# Designing a minibinder against an Opitutae DUF2017 protein

The target is a DUF2017 domain-containing protein from an Opitutae bacterium. Its site combined several helices with a long loop, mixing hydrophobic patches and charged side chains.

Target sequence: MIKFDLQVSLSFLEALLPYLGKVLRETSGRFAGERFALPKSGDEDLNAAWREGLIEDGRADRLTFSRLLGNPKLARGQVEIPVDDVDDVLRGMTELRIHLREHGLKSVNDEDLENGRIQIESLQQNVRIAYLGYILLAEMQERLIQEVS

Starting 92-residue binder: DKEELKEEIREFLREELQEQVDGYREVIRIILDRKRLRYDIKLYLKHFKKFLFRNPDKIKKYLDEDGDSGISKEEVYELIEDVVDEYIDDLN

Co-folded model of the target and the binder:
């Protein structure tokens, strides 16, 4: 079991966690399958197996991440993740960050996002919550990687 | 001979791993986090490893057209594990 406390206010979590849950439900279950390159071998059987495997693994990642979001301890800023789930959770967070970048954050300049030079108060409300969700996921990923490294 | 086929499988796997990394970099470049990019690539290659383990017969069929090499499924599993794990370690 990996355990750590988030360093964010509970009022932010109160808004962010329902938002992330909504975004997760609205993704079509295509976490990995439509974005990733197929093998370049050109073999139709290999390519079909790869796509099907990515879709199946994406569903499993989504379920694992959904259980994390539903944990009442997370709403109190307490992260608890079974060691065997860490890779699945990290992949799900990456997929959600890609989704947020493509939809909620596409108006945000790449250099500002990479450098963290975002004036949160100047963002439209829908962009602001997407940015805060994006940063929360990034911080959770960094802590998870530190805890298992 | 058998050792020659094993080397052909290694080269095939290395080429496919490189293609997977090149394609995945395009997908994740929008995150713009270089430190996490390497970790995300490692996690993606663990998925590709699972794919390879589920499909050893397709790898044998692709490279051993006559099916008379004498290479076993267990030997293919070992090659996959060795090559993929070495490639992942080299990403650091």
């Amino acid at each position: 079991m990996i355990k750590f406390d988030l360093q964010v206010s509970l009022s932010f979590l109160e808004a962010l966690l329902p938002y992330l849950g909504k975004v997760l439900r609205e993704t079509s279950g295509r976490f990995a399958g439509e974005r990733f390159a197929l093998p370049k071998s050109g073999d139709e059987d290999l390519n079909a197996a790869w796509r099907e495997g990515l879709i199946e693994d994406g569903r499993a990642d989504r379920l694992t991440f959904s259980r994390l979001l539903g944990n009442p301890k997370l709403a109190r800023g307490q992260v608890e993740i079974p060691v065997d789930d860490v890779d699945d959770v990290l992949r799900g967070m990456t997929e959600l960050r890609i989704h947020l970048r493509e939809h909620g954050l596409k108006s945000v300049n790449d250099e500002d996002l990479e450098n963290g030079r975002i004036q949160i108060e100047s963002l439209q409300q829908n962009v602001r919550i997407a940015y805060l969700g994006y940063i929360l996921l990034a911080e959770m990923q960094e802590r998870l990687i530190q805890e298992v490294s | 001979d058998k050792e020659e086929l094993k080397e052909e499988i290694r080269e095939f796997l290395r080429e496919e791993l490189q293609e997977q990394v090149d394609g995945y970099r395009e997908v994740i470049r929008i995150i713009l986090d270089r430190k996490r990019l390497r970790y995300d690539i490692k996690l993606y290659l663990k998925h590709f490893k699972k794919f390879l383990f589920r499909n050893p017969d397709k790898i044998k069929k692709y490279l051993d057209e006559d099916g008379d090499s004498g290479i076993s499924k267990e030997e293919v599993y070992e090659l996959i594990e060795d090559v993929v794990d070495e490639y992942i370690d080299d990403l650091n």

All structures and binding outcomes here were predicted from models of the interface, not measured. Each design was built on the current lead and compared with it.

## The tryptophan patch and the helical face

The first design combined E19D, Y44V and F51M. Binder Glu19 had formed a salt bridge with target Lys40, while binder Tyr44 lay against target Phe36 and Trp50, and binder Phe51 against target Leu46, Ala49 and Trp50. The set was computed to be unfavorable and was dropped. No reliable pose emerged, perhaps because two rings had left the same hydrophobic patch.

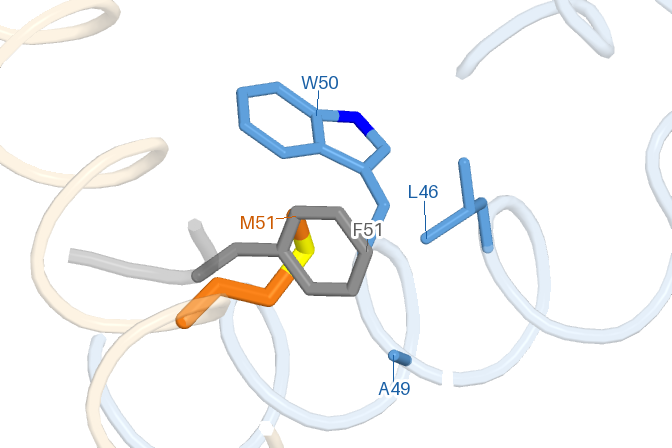
F51M beside target Leu46, Ala49 and Trp50, with the old side chain gray, the new one orange and target residues blue. These views use one predicted model apiece and draw its polar contacts as dashes; a bond that most other predictions lack is treated as absent in the text.

Next came K2R, R36Q and K58I. Binder Lys2 had no lasting contact, and binder Lys58 touched target Leu46. Binder Arg36 paired with target Glu142 but also sat near the positive target Arg97. This design came out ahead in the prediction and became the current lead. Binder Gln36 hydrogen-bonded to target Arg97 and kept the bond to the target Ala138 backbone, while binder Ile58 met target Leu46. Relieved repulsion and a better hydrophobic match were both plausible reasons.

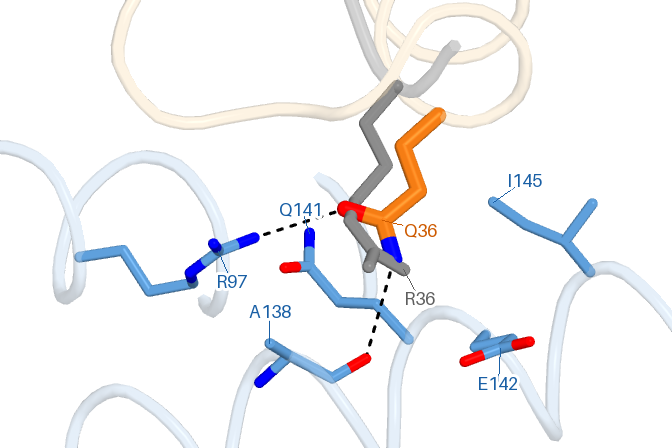
R36Q with target Arg97, Ala138, Glu142 and Ile145.

Q20L replaced a binder glutamine that touched target Trp50 and hydrogen-bonded to the target Ala37 backbone. Predicted binding was essentially unchanged, so the glutamine stayed. Leucine nestled against target Leu38, Pro39 and Trp50, apparently trading the hydrogen bond for packing of similar value.

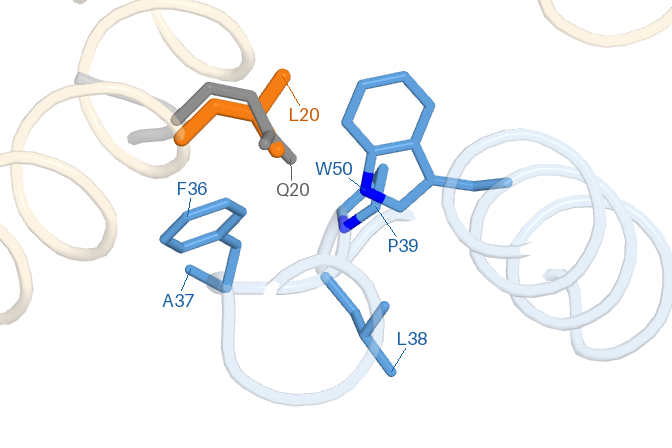
Q20L with target Ala37, Leu38, Pro39 and Trp50.

Q20T changed that same glutamine, together with F12L and R54W. Binder Phe12 had grazed target Ser41, and binder Arg54 had no stable partner. The combination was predicted to diminish binding sharply and was discarded. It gave no dependable pose. Threonine, shorter and less suited to a helix, was only one suspect.

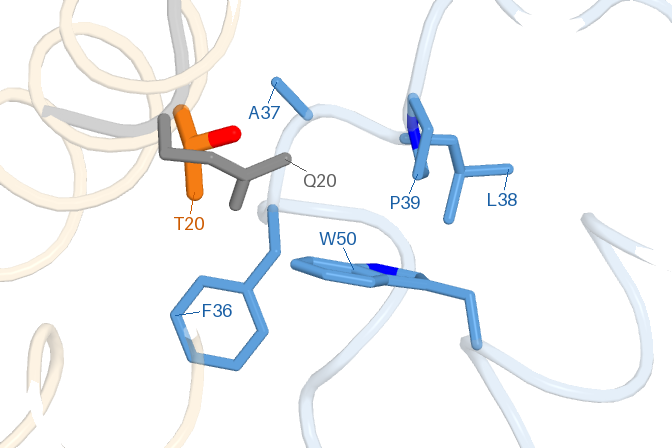
Q20T near target Ala37, Pro39 and Trp50.

## Around the binder's first turn

G23A and I30R altered binder Gly23, which had no regular contact, and binder Ile30, which rested on target Asp110. The pair was computed to be favorable and was carried forward. Binder Arg30 made a salt bridge with target Asp110, despite the nearby target Arg101, and binder Ala23 brushed target Ala37. The charge pair may have helped, as may alanine's greater preference for a helix.

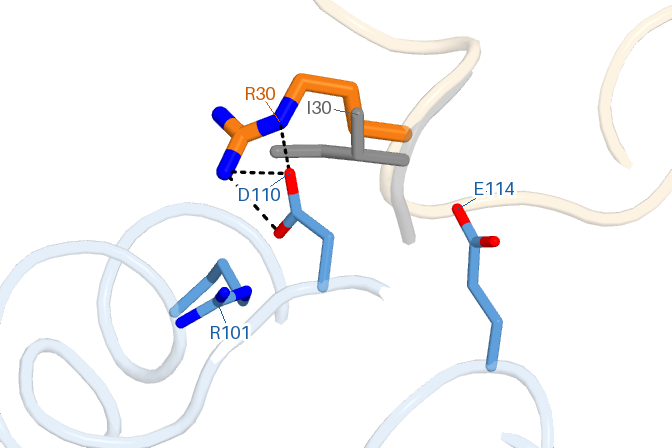
I30R with target Arg101, Asp110 and Glu114.

The following design carried K35R, Y39M and Y44Q. Binder Lys35 had touched target Ile145, binder Tyr39 had covered target Leu90, Ile145 and Val148, and binder Tyr44 had met target Trp50. It fell far behind in the prediction and was set aside. No trustworthy pose was found, possibly because two broad aromatic surfaces were gone.

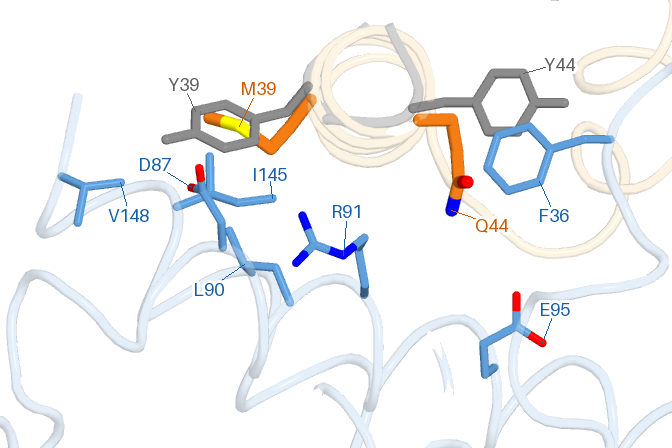
Y39M and Y44Q with target Phe36, Leu90, Ile145 and Val148.

E16D, I28V and D33K changed loosely engaged positions. Binder Glu16 had skimmed target Ser41, binder Ile28 had skimmed target Thr94 and Ile98, and binder Asp33 had no steady partner. Together they were predicted to boost binding, and this became the current lead. Binder Lys33 formed a salt bridge with target Glu114, while binder Asp16 and Val28 made little or no contact. Reversing a charge near an acidic patch was the likeliest explanation, though it was never tested alone.

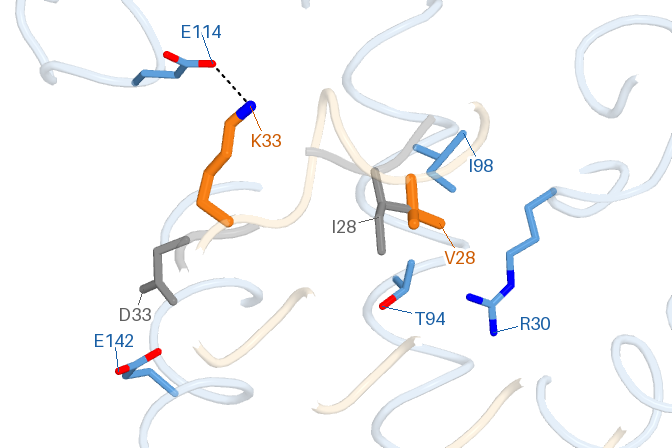
I28V and D33K with target Thr94, Ile98 and Glu114.

Q36Y replaced the binder glutamine that now hydrogen-bonded to target Arg97, Glu142 and the Ala138 backbone. The mutation was computed to be unfavorable and was not kept. Tyrosine leaned on target Glu142 and Ile145 but made none of those bonds. This spot seemed to suit a neutral amide, which can both donate and accept hydrogen bonds between opposite charges.

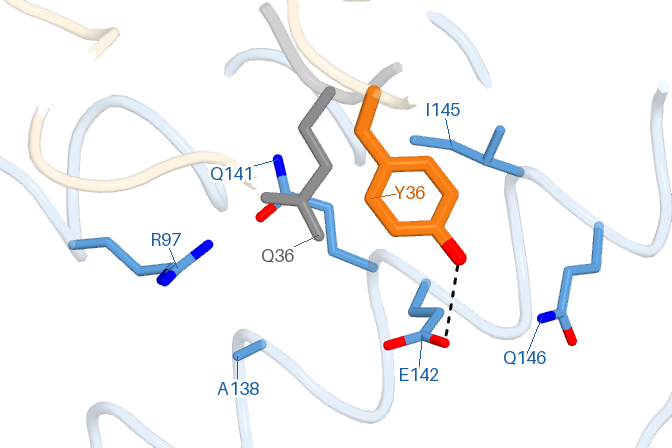
Q36Y with target Arg97, Ala138, Glu142 and Ile145.

## The middle of binder helix 2 and its surroundings

V28A, K46N and K61P were tried together. Binder Val28 had lightly touched target Arg30, Thr94 and Ile98, binder Lys46 had paired with target Asp87, and binder Lys61 had rested on target Leu46. The design came out well behind in the prediction and was dropped. None of the replacements held a contact, and proline may also have disrupted binder helix 3.

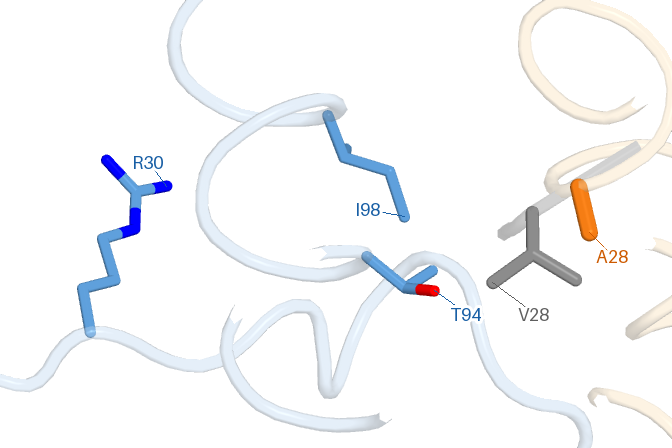
V28A near target Arg30, Thr94 and Ile98.

Another design combined R30N, L43F and K46R. Binder Arg30 and Lys46 had formed salt bridges with target Asp110 and Asp87, respectively, and binder Leu43 had fitted against target Asp87, Leu90 and Arg91. The mutations were computed to be strongly unfavorable and were discarded. Without a credible pose, a lost charge pair and an oversized ring remained guesses.

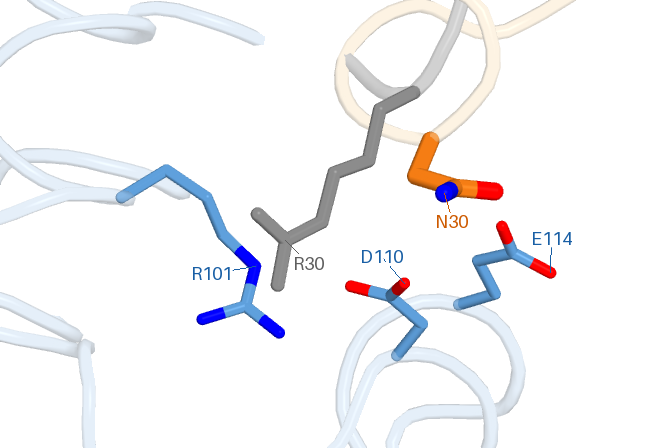
R30N, laid onto the earlier design's pose, near target Arg101, Asp110 and Glu114.

D40N and V84A changed binder Asp40, which paired with target Arg30, and binder Val84, which had no lasting target contact. The pair was predicted to diminish binding and was left out. Binder Asn40 hydrogen-bonded to target Thr94 instead, perhaps a poor exchange for a salt bridge. The smaller alanine could also have loosened the binder's own fold.

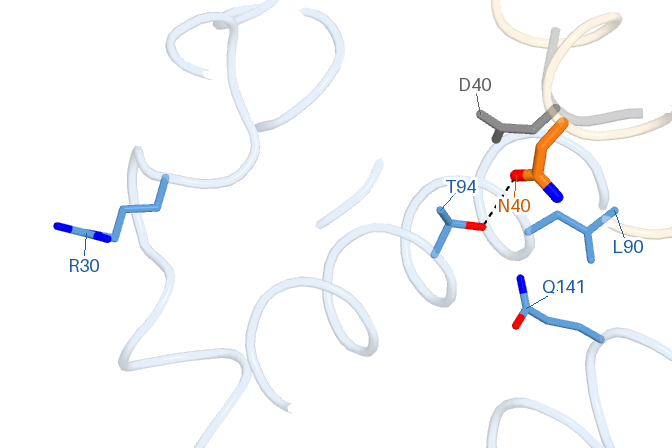
D40N with target Arg30 and Thr94.

L43Q changed only the binder leucine that lay against target Asp87, Leu90 and Arg91. It landed far behind in the prediction, and leucine stayed. Glutamine still reached target Asp87 and Arg91 but lost Leu90. Despite its charged neighbors, the position apparently needed a nonpolar side chain.

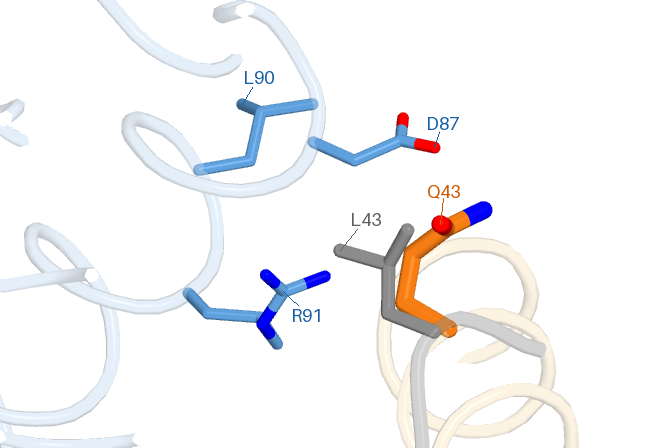
L43Q with target Asp87, Leu90 and Arg91.

Next, L43F replaced that leucine alongside Q20N and K46Y. Binder Gln20 had touched target Pro39 and hydrogen-bonded to target Trp50, and binder Lys46 had paired with target Asp87. This set was predicted to diminish binding greatly and was not retained. Binder Phe43 met target Leu90 and Arg91, but binder Asn20 only grazed the target loop and binder Tyr46 found no partner. Either lost polar contact could have mattered, as could the ring's shape.

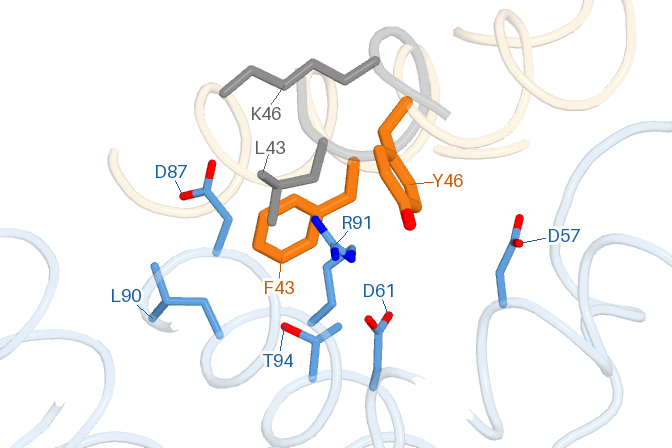
L43F and K46Y with target Asp87, Leu90 and Arg91.

## The target loop and the interface edges

D16V, A23V and V28S all fell in binder helix 1. There, Asp16 had no consistent contact, Ala23 sat on target Pro39, and Val28 brushed target Arg30, Thr94 and Ile98. The design was computed to be highly unfavorable and was dropped. Binder Val23 met target Arg35 and Phe36 instead, binder Ser28 only skimmed target Arg30, and binder Val16 stayed unengaged. The extra bulk at binder position 23 may have shifted the helix along the loop.

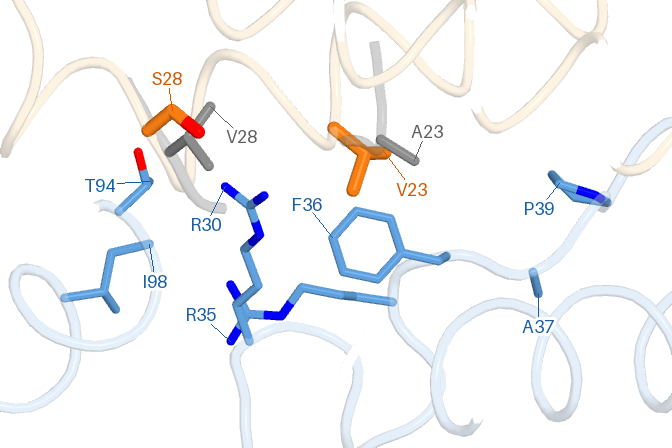
A23V and V28S with target Arg30, Arg35, Phe36 and Pro39.

K35R was then tried alone, replacing a binder lysine that just reached target Glu142 and Ile145. It came out ahead in the prediction and became the current lead. Arginine formed a salt bridge with target Glu142 and lay along target Ile145, probably helped by its longer reach. Binder Phe12 and Glu15 also gained contact with target Lys40. In hindsight, the earlier setback with K35R more likely came from the two tyrosine replacements.

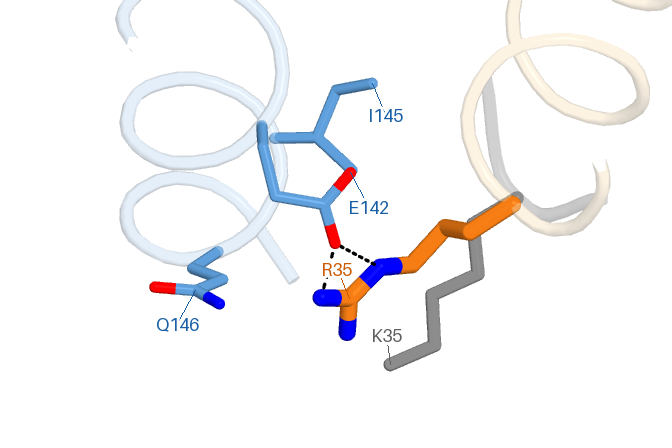
K35R with target Glu142 and Ile145.

Y44Q returned with Y62V. Binder Tyr44 had been packed against target Phe31 and Trp50, while binder Tyr62 had grazed target Ser41. The pair was predicted to diminish binding substantially and was discarded. Binder Gln44 touched only target Phe36, and binder Val62 met target Asp43. Every design lacking binder Tyr44 had fallen behind, suggesting that its ring mattered, although each carried other mutations.

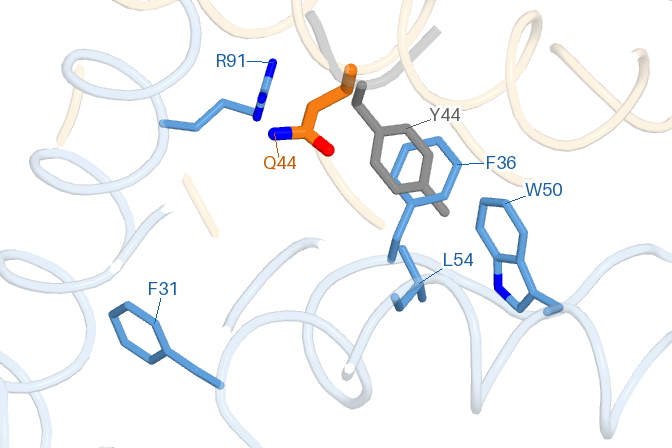
Y44Q with target Phe31, Phe36 and Trp50.

R29K, K50R and K61R all preserved charge. Binder Arg29 and Lys50 had no steady partners, whereas binder Lys61 now paired with target Asp43. The swaps were computed to be unfavorable and were not kept. Binder Arg50 gained a salt bridge with target Asp57 but approached target Arg91, and binder Lys29 and Arg61 held no contact. Repulsion and the lost pairing may have outweighed the gain.

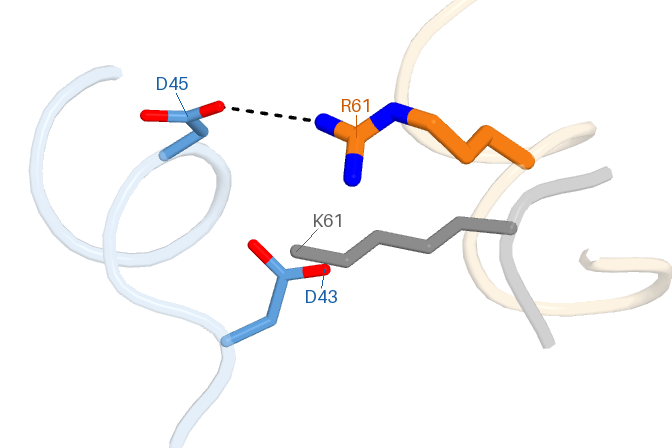
K61R near target Asp43 and Asp45, with the old binder laid onto the new pose.

F12E was paired with K61R. Binder Phe12 had rested on target Lys40 and Ser41, and binder Lys61 had paired with target Asp43. This design came out behind in the prediction, leaving the current lead in place. Binder Glu12 found no partner, and binder Arg61 hydrogen-bonded to the target Lys40 backbone. Arginine had again missed target Asp43, though losing the ring could equally have been responsible.

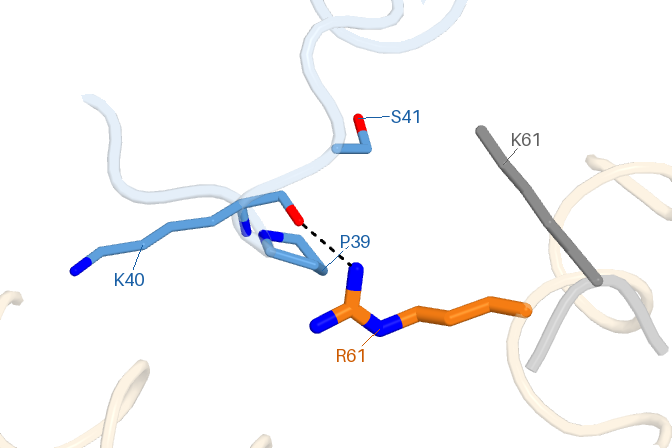
K61R near target Pro39, Lys40 and Ser41, with the old binder laid onto the new pose.

## What the target wants from a binder

The best design carried K2R, E16D, G23A, I28V, I30R, D33K, K35R, R36Q and K58I. It came out far ahead of the start in the prediction, with a confidently modelled interface.

Final sequence: DREELKEEIREFLREDLQEQVDAYREVVRRILKRRQLRYDIKLYLKHFKKFLFRNPDIIKKYLDEDGDSGISKEEVYELIEDVVDEYIDDLN

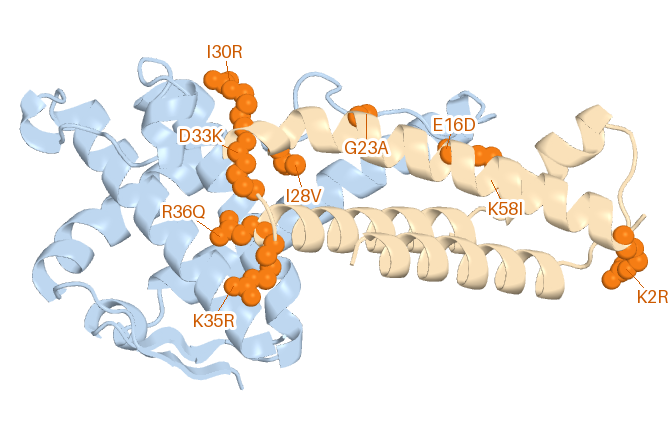
The final complex, with the target pale blue, the binder pale orange and side chains that differ from the start as orange spheres.

The predictions favored two hydrophobic anchors. Binder Tyr44, Phe48, Phe51 and Ile58 covered the target patch around Pro39, Leu46 and Trp50, while binder Tyr39 and Leu43 lay along the helical face around target Leu90. Against the target loop, the favored designs had a small alanine at binder position 23, and glutamine or leucine served equally at position 20.

Around these anchors, the models favored matched polar groups: neutral binder Gln36 between target Arg97 and Glu142, and positive binder Arg30, Lys33, Arg35 and Lys61 facing target Asp110, Glu114, Glu142 and Asp43, respectively.

The clearest things to avoid, each computed to be unfavorable alone, were glutamine at binder position 43 and tyrosine at 36. With less certainty, since those mutations came in groups, the predictions also argued against removing the interface aromatics or replacing binder Asp40, Lys46 or Lys61.